Scientist: The target is a carrier domain-containing protein from Pseudomonadota, its residues unprefixed: MNENTVGTHTIDEIILIISEVLQLSDRVRQRMTAETQLLGAVPEFDSMAVVSVITALEEHYGFVIDDDEVEASTFETVGSLVDFVNGKLL

The starting antibody Fv, numbered sequentially along its heavy (H:) and light (L:) chains, is: VH: EVKLLESGPGLVAPSESLSITCTISGFSGEFPSVSWIRQPPGKGLEWLGVIYRKGKKKFNSLFKSRLSITRDNSKSQVFLEMDSLQTDDTAMYYCAKTARYYVLDYWGQGTSVTVSS VL: EIVMTQSPKFMSTSIGDRVNITCKATQNIGLSLTWYQQKPGQSPQALIFLASIRLTGVPARFTGSGSGTDFTLTINNVKSEDLADYFCLQSLNGLMTFGSGTKLEIK

Co-folded model of the target and the binder:
């Protein structure tokens, strides 16, 4: 599997997961990029959003996230979350 | 139910080393991540360090040069070693399970360590 | 190093009152904050994680709020069993620092 295919599909999948968890409109979802800030920038991205997104990622991708793998920086941007997921998928 | 129990020497002479054993039972699956915390008499809590399930360790920078944390999964034990003790190292020493989101969700009852000549 | 400034250091209150305990971090820690209760003679117990999520079994009168650098633990309708020391714990990047603690006494 080439890097462009994995990276491109992964960001789209993660944007969809975030949008479903936070119940975001299609307009907001379509504006999201790797640079979109999350934790501390979007009021909808609160403590329960963090827990819900982690759960959804584990369910969607079938991996288990360990005790020391979730950092505050993981949720800084859409891109940081994509990087985290790509790291788990390798 | 997860249980943690600290076992230490009680009394340590100044400049000597401290060794404390944390025995953990009642967990399922992999051996858990374990933190060490201390509390000087009448004072607040001080986090000392952690050993995570995969073996990575992190330490409070104030104590890092004097601390060692190791474990033996076959015995369900985590070990704290602290060098060059002084009287202000007198404290209750706790081990605690470190869960996801860094929650210290189960604590031992603590073991009292007095540093005195 | 992240320093957690907790206030007040000491608080005396009456049953039924609302109590606010604050923690301030020297840098942005996002939601990486957990509140602990330590009753006299006991080990600490976690109350609230990720700044606002109650642990199982924690009464609803305990609420947490804040993000970034300013955090508050609120105890509504204080009860006699709430006599304890309270500590916040920041855990940014898996390095942990306790606040200095708040002793809550009941008049």
């Amino acid at each position: 599997m080439n890097e462009n295919t994995v990276g491109t599909h992964t960001i789209d999948e993660i944007i969809l997961i975030i949008s479903e968890v936070l119940q975001l409109s299609d307009r907001v979802r379509q504006r999201m990029t790797a640079e979109t800030q999350l934790l501390g920038a979007v009021p909808e991205f609160d403590s329960m959003a963090v827990v819900s997104v982690i759960t959804a990622l584990e369910e969607h991708y079938g991996f288990v996230i360990d005790d020391d793998e979730v950092e505050a920086s993981t949720f800084e941007t859409v891109g940081s979350l994509v990087d985290f997921v790509n790291g788990k998928l390798l | 139910e997860v249980k943690l129990l600290e076992s230490g020497p009680g009394l340590v002479a100044p400049s000597e080393s401290l060794s404390i054993t944390c025995t953990i039972s009642g967990f399922s699956g992999e051996f858990p991540s374990v933190s060490w915390i201390r509390q000087p008499p009448g004072k607040g809590l001080e986090w000392l360090g952690v050993i995570y399930r995969k073996g990575k360790k992190k330490f409070n920078s104030l104590f890092k040069s004097r601390l060692s944390i190791t474990r033996d999964n076959s015995k369900s034990q985590v070990f704290l070693e602290m060098d060059s003790l002084q009287t202000d190292d007198t404290a209750m020493y706790y081990c605690a399970k470190t869960a996801r989101y860094y929650v210290l969700d189960y604590w031992g009852q603590g073991t009292s360590v007095t540093v005195s000549s | 190093e992240i320093v957690m400034t907790q206030s007040p250091k000491f608080m005396s209150t009456s049953i039924g009152d609302r109590v606010n305990i604050t923690c301030k971090a020297t840098q942005n820690i996002g939601l990486s904050l957990t509140w602990y209760q330590q009753k006299p003679g006991q080990s600490p117990q976690a109350l609230i994680f990720l700044a606002s999520i109650r642990l199982t079994g924690v009464p609803a009168r305990f609420t947490g709020s804040g993000s970034g650098t300013d955090f508050t633990l609120t105890i509504n309708n204080v009860k006699s069993e709430d006599l304890a020391d309270y500590f916040c714990l920041q855990s940014l990047n898996g390095l942990m620092t306790f606040g200095s603690g708040t002793k809550l006494e009941i008049k």

Colleague: Every structure, gain, loss and tie described here is computed rather than measured.

Scientist: Explain what the first step, H:Y101P, L:L50F and L:N93E, does to binding.

Colleague: It is predicted to impair binding severely. Originally H:Y101 rests against V51 and V70, L:L50 meets S47 and V50, and the L:N93 backbone hydrogen-bonds to E71. The variant has no reliable pose. Proline may distort the CDR-H3 loop, and glutamate may repel E71.

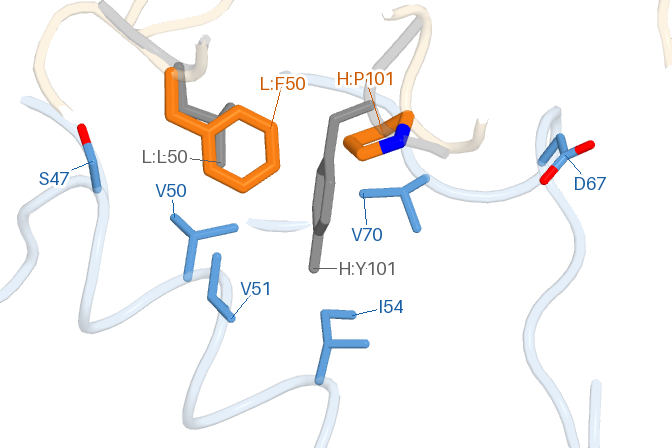
L:L50F and H:Y101P overlaid on the earlier pose near S47, V50 and V70, with old side chains gray, new ones orange and target residues blue. Each close-up shows one of several predicted models, with close polar atoms joined by dashes; only those that persist from model to model count as bonds in the text.

Scientist: What's the binding outcome of L:I29V, L:F49R and L:N93L?

Colleague: A large predicted reduction. L:I29 and L:F49 only graze A72 and V51 respectively, while L:N93 bonds to E71 through its backbone. The variant cannot be placed with confidence, and those modest contacts don't explain the loss.

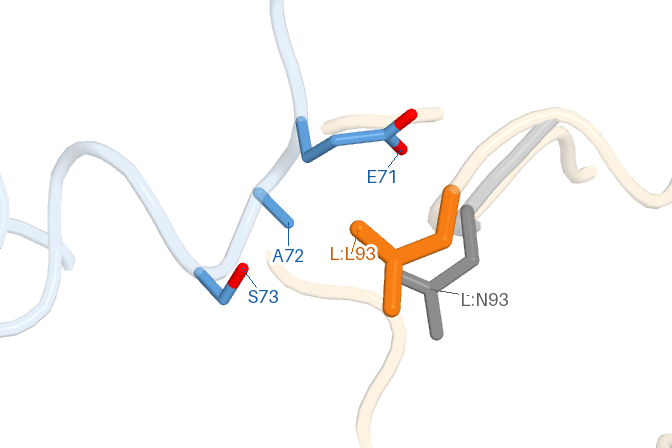
L:N93L overlaid on the earlier pose, beside E71, A72 and S73.

Scientist: What's the verdict on H:T98V, H:R100Y and H:Y102Q?

Colleague: Unfavourable, with weaker predicted binding. In a shifted pose, H:Y100 trades arginine's salt bridge to E58 for packing that includes V50, I54 and V70. H:Q102 loses tyrosine's hydrogen bonds to E71 and the V70 backbone, and position H:98 still just brushes D67. The losses may outweigh the new packing.

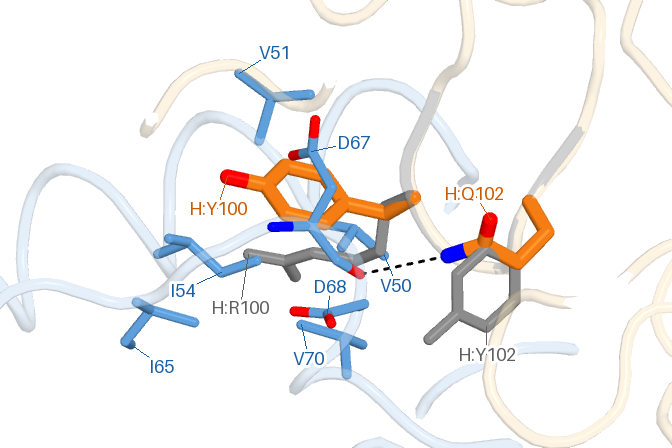
H:R100Y and H:Y102Q near I54, D68 and V70, with the old binder overlaid on the new pose.

Scientist: Is the variant with H:Y52N, H:Y101W and L:F49N expected to keep, gain or lose binding?

Colleague: Likely to lose a great deal, and no dependable pose emerges. Asparagine removes the H:Y52 ring that lies against D68, while tryptophan may fit poorly where H:Y101 meets V51 and V70.

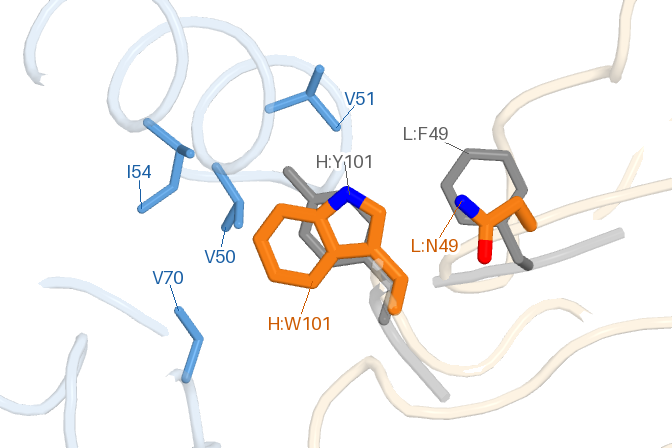
H:Y101W and L:F49N near V50, V51, I54 and V70.

Scientist: Would swapping the current lead for the H:R100T, H:Y101L and L:G30N variant improve our hit?

Colleague: No, it's predicted to be a lateral change, so the starting design stays. H:T100 gives up the E58 salt bridge but touches I54 and hydrogen-bonds to D67. H:L101 keeps V70 and exchanges V51 for V50 and E71, while position L:30 remains without steady contact. The pose shifts, and gains around D67 may offset lost light-chain hydrogen bonds to S47.

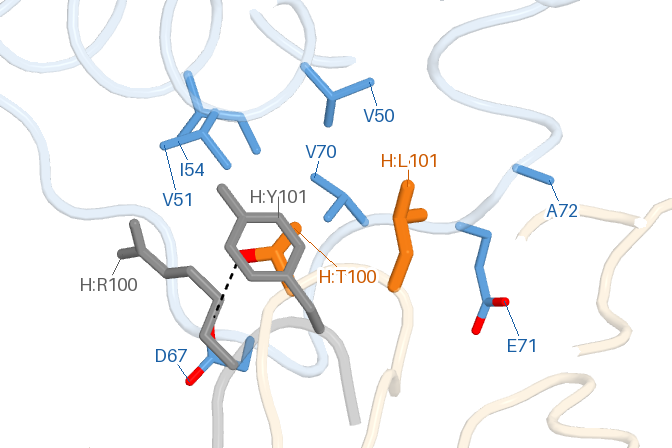
H:Y101L and H:R100T among V50, I54, D67 and V70.

Scientist: What would you expect if H:T98L and H:Y102E were applied?

Colleague: Expect much weaker binding, with no trustworthy pose. H:T98 hardly touches the target, but H:Y102 engages D68, V70 and E71. Glutamate there would bring negative charge to an acidic loop, probably causing repulsion.

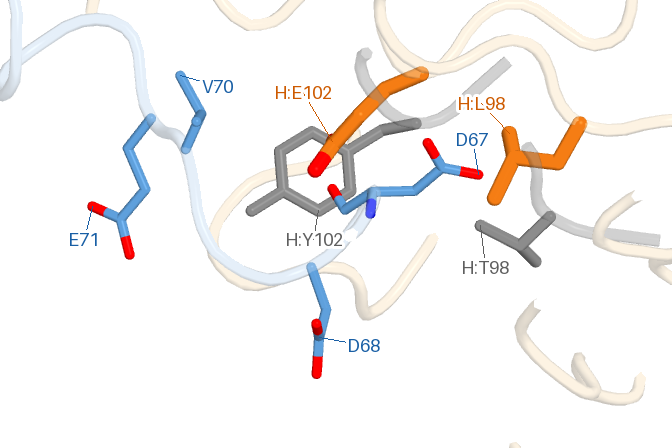
H:Y102E and H:T98L beside D67, D68, V70 and E71.

Scientist: Explain what H:Y101F and L:L31F do to binding.

Colleague: They enhance predicted binding, and this becomes the current lead. The pose shifts, and H:F101 leaves V51 to nestle among V50, I54, V70, E71, A72 and F75. Shedding the hydroxyl plausibly suits this mostly hydrophobic pocket. L:F31 keeps L39 and exchanges D46 and S47 for G40 and E76, so either substitution could contribute.

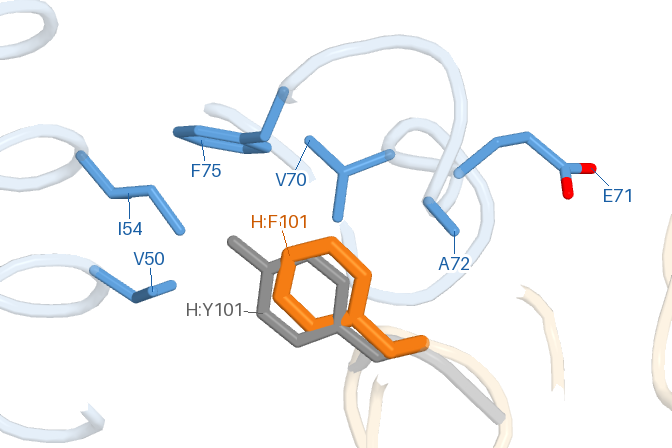
H:Y101F among V50, I54, A72 and F75, with the old binder overlaid on the new pose.

Scientist: What's the binding outcome of H:Y102R and L:N93P?

Colleague: A computed reduction. H:Y102 hydrogen-bonds to E71 and the D68 backbone, whereas arginine only skims them. L:P93 touches E71 but loses the backbone hydrogen bond, consistent with proline lacking an amide hydrogen. Salt bridges gained elsewhere, to D66 and D68, apparently don't compensate.

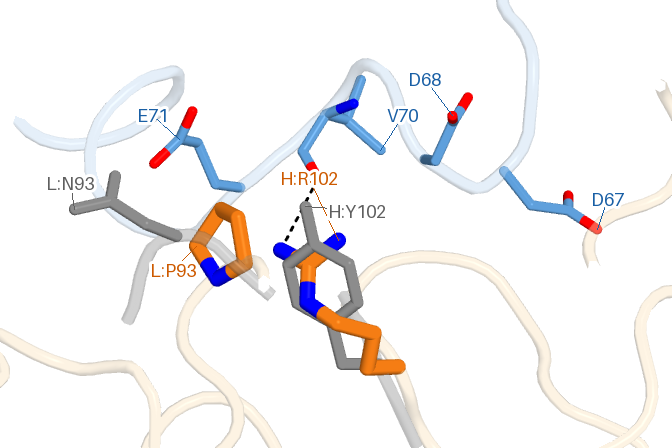
H:Y102R and L:N93P near D68, V70 and E71.

Scientist: What's the verdict on pairing H:Y52L with H:Y102R?

Colleague: Strongly unfavourable for predicted binding, and the pose is uncertain. Both tyrosines lie against D68 in the current lead, so removing both rings may leave the acidic loop poorly supported.

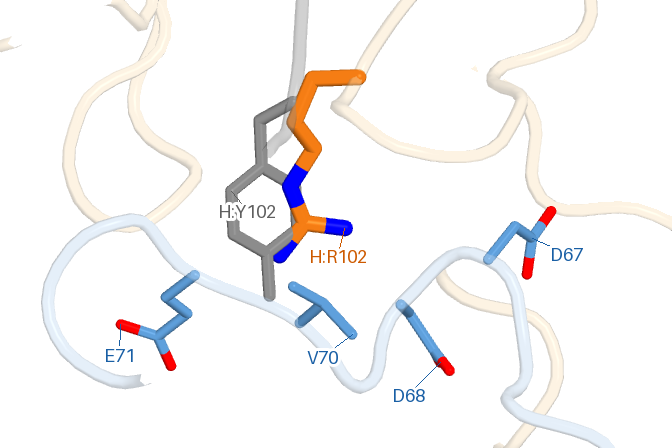
H:Y102R beside D67, D68, V70 and E71.

Scientist: Should H:Y52F, H:R100Y and L:F31Y keep, gain or lose binding?

Colleague: Likely to gain, and all three carry forward. H:F52 still covers D68. H:Y100 gives up the E58 salt bridge, keeps the hydrogen bond to the I65 backbone, and adds I65 to its packing against I54, D67 and V70. L:Y31 gains a hydrogen bond to the L39 backbone. H:R100Y also appears in the unfavourable third step, so the accompanying residues seem to matter.

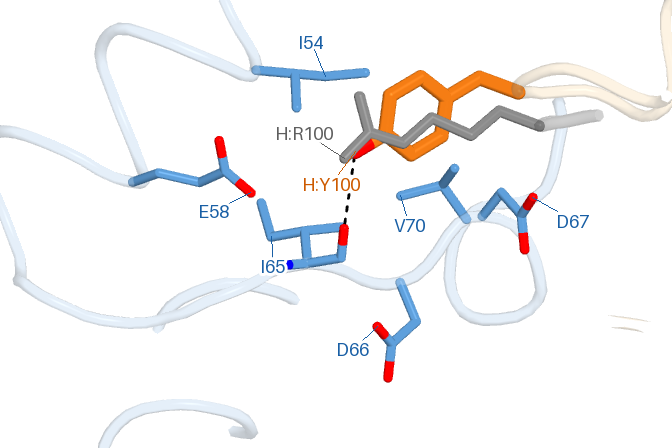
H:R100Y among I54, E58, I65, D67 and V70.

Scientist: Would adding H:T98N, L:G30D and L:F49S improve the current lead?

Colleague: No, a predicted setback. L:S49 loses phenylalanine's contact with S47, and H:N98 stays marginal at D67. L:D30 has no stable contact where glycine grazes E76, and neighbouring L:Y31 loses its packing against L39 and E76. Repulsion between the aspartate and E76 could contribute.

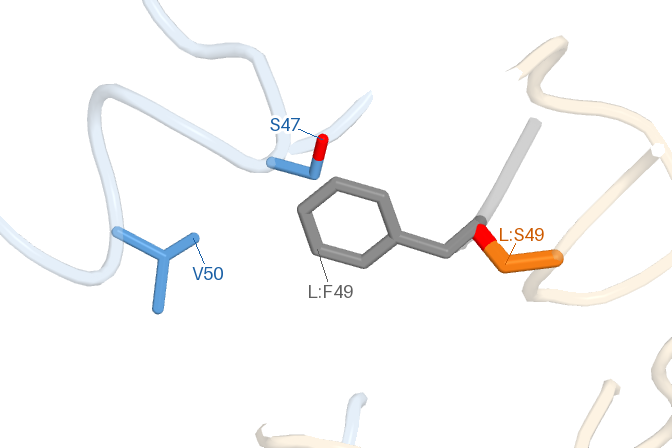
L:F49S beside S47 and V50.

Scientist: What would you expect from H:Y100R, H:Y102N and L:Y31F?

Colleague: Expect far weaker binding, with no convincing pose. Two substitutions undo recent changes, removing the H:Y100 ring beside I54 and I65 and the L:Y31 hydroxyl near L39. The third removes the tyrosine holding E71. Their effects can't be separated.

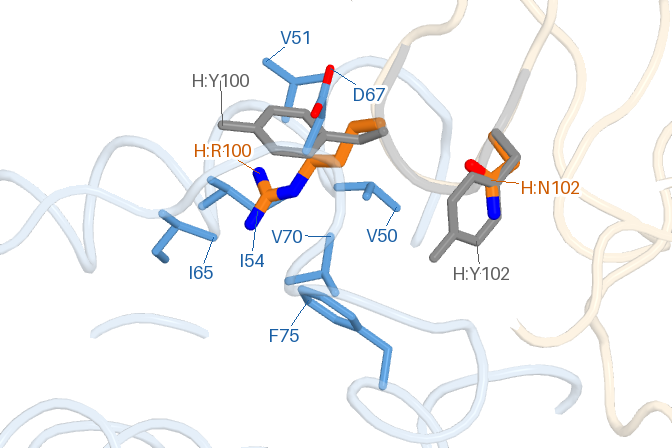
H:Y100R and H:Y102N overlaid on the earlier pose near I54, I65, D67 and V70.

Scientist: Explain what H:Y102S and L:G94F do to binding.

Colleague: They enhance modelled binding, and both join the current lead. H:S102 gives up tyrosine's hold on E71, but L:F94 spreads across D68, E69, V70 and E71, where glycine only brushes E71. The light-chain ring seems to take over support of this loop.

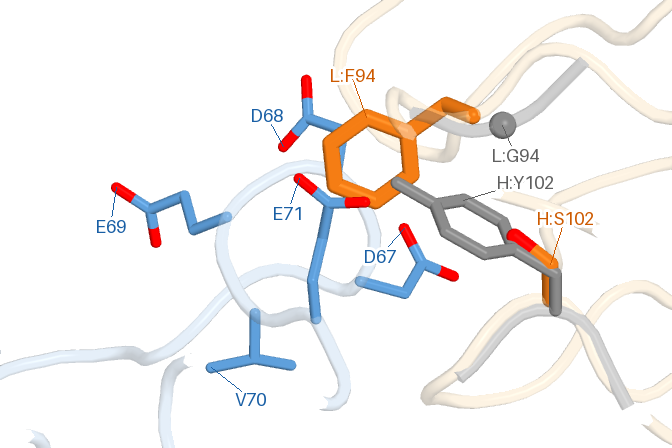
L:G94F and H:Y102S along D68, E69, V70 and E71.

Scientist: What's the binding outcome of L:R54L and L:F94G?

Colleague: A large computed reduction. L:L54 loses the backbone hydrogen bond to S47, and L:G94 abandons the packing along D68 to E71. The L:N93 bond to E71 and the H:F101 contact with I54 also go. Having a ring at neither H:102 nor L:94 probably contributes.

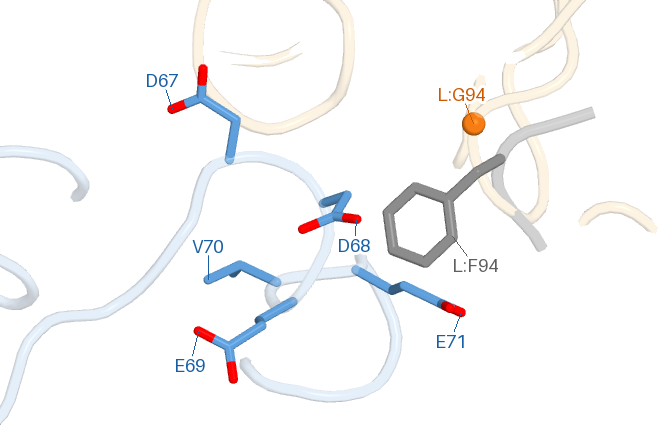
L:F94G beside D68, E69, V70 and E71.

Scientist: What's the verdict on H:T98Y and H:F101N?

Colleague: Unfavourable, with far weaker predicted binding and no settled pose. Polar asparagine is probably a poor replacement for the ring among V50, I54, A72 and F75. Tyrosine might also crowd position H:98, where threonine scarcely reaches D67.

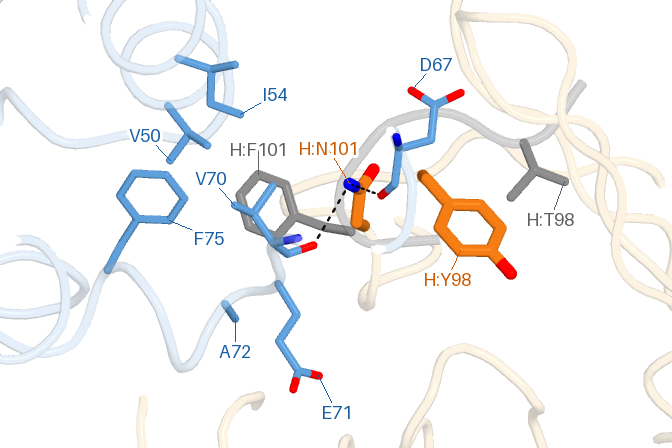
H:F101N and H:T98Y near V50, I54, D67 and F75.

Scientist: Are H:F31L, H:A99G and H:Y100F expected to keep, gain or lose binding?

Colleague: Likely to gain, and they are kept. H:F100 loses the hydrogen bond to I65 but retains its packing and adds D66. Position H:31 makes no lasting contact before or after, and H:99 only grazes D67. These small contact changes don't fully explain the gain.

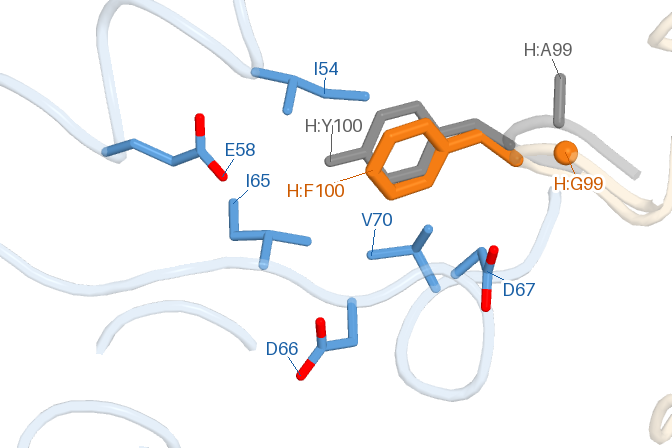
H:Y100F and H:A99G near I54, I65, D66 and D67.

Scientist: Which design comes out best overall?

Colleague: That one, with a confidently modelled interface and far better predicted binding than the start. It carries H:F31L, H:Y52F, H:A99G, H:R100F, H:Y101F, H:Y102S, L:L31Y and L:G94F.

Its sequence is: VH: EVKLLESGPGLVAPSESLSITCTISGFSGELPSVSWIRQPPGKGLEWLGVIFRKGKKKFNSLFKSRLSITRDNSKSQVFLEMDSLQTDDTAMYYCAKTGFFSVLDYWGQGTSVTVSS VL: EIVMTQSPKFMSTSIGDRVNITCKATQNIGYSLTWYQQKPGQSPQALIFLASIRLTGVPARFTGSGSGTDFTLTINNVKSEDLADYFCLQSLNFLMTFGSGTKLEIK

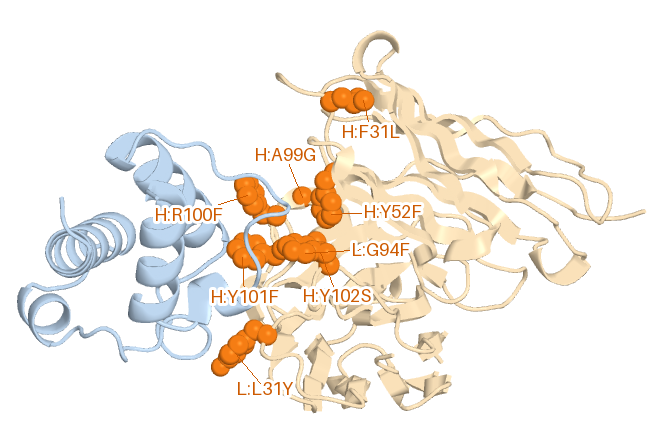
The whole final complex, with the target pale blue, the binder pale orange and side chains that differ from the start as orange spheres.

Scientist: What does this target want from a binder?

Colleague: The predictions favour an aromatic centre with polar contacts around it, though no step isolates a single substitution. Phenylalanines at H:100 and H:101 cover the hydrophobic surface of V50, I54, I65, V70 and F75. Along the acidic loop, the favoured design has rings at H:52 and L:94, salt bridges from H:R53 to D66 and D67, and hydrogen bonds from H:S33 to D67 and the L:N93 backbone to E71. Tyrosine at L:31 offers both packing and a hydrogen bond at L39, while L:F49, L:I53 and the L:R54 backbone hold S47.

The predictions argue against proline or asparagine at H:101, new negative charge near the target's acidic residues, and removing the H:102 ring without supplying one at L:94. Positive charge is not automatically helpful either, since both variants with H:Y102R are predicted to bind more weakly.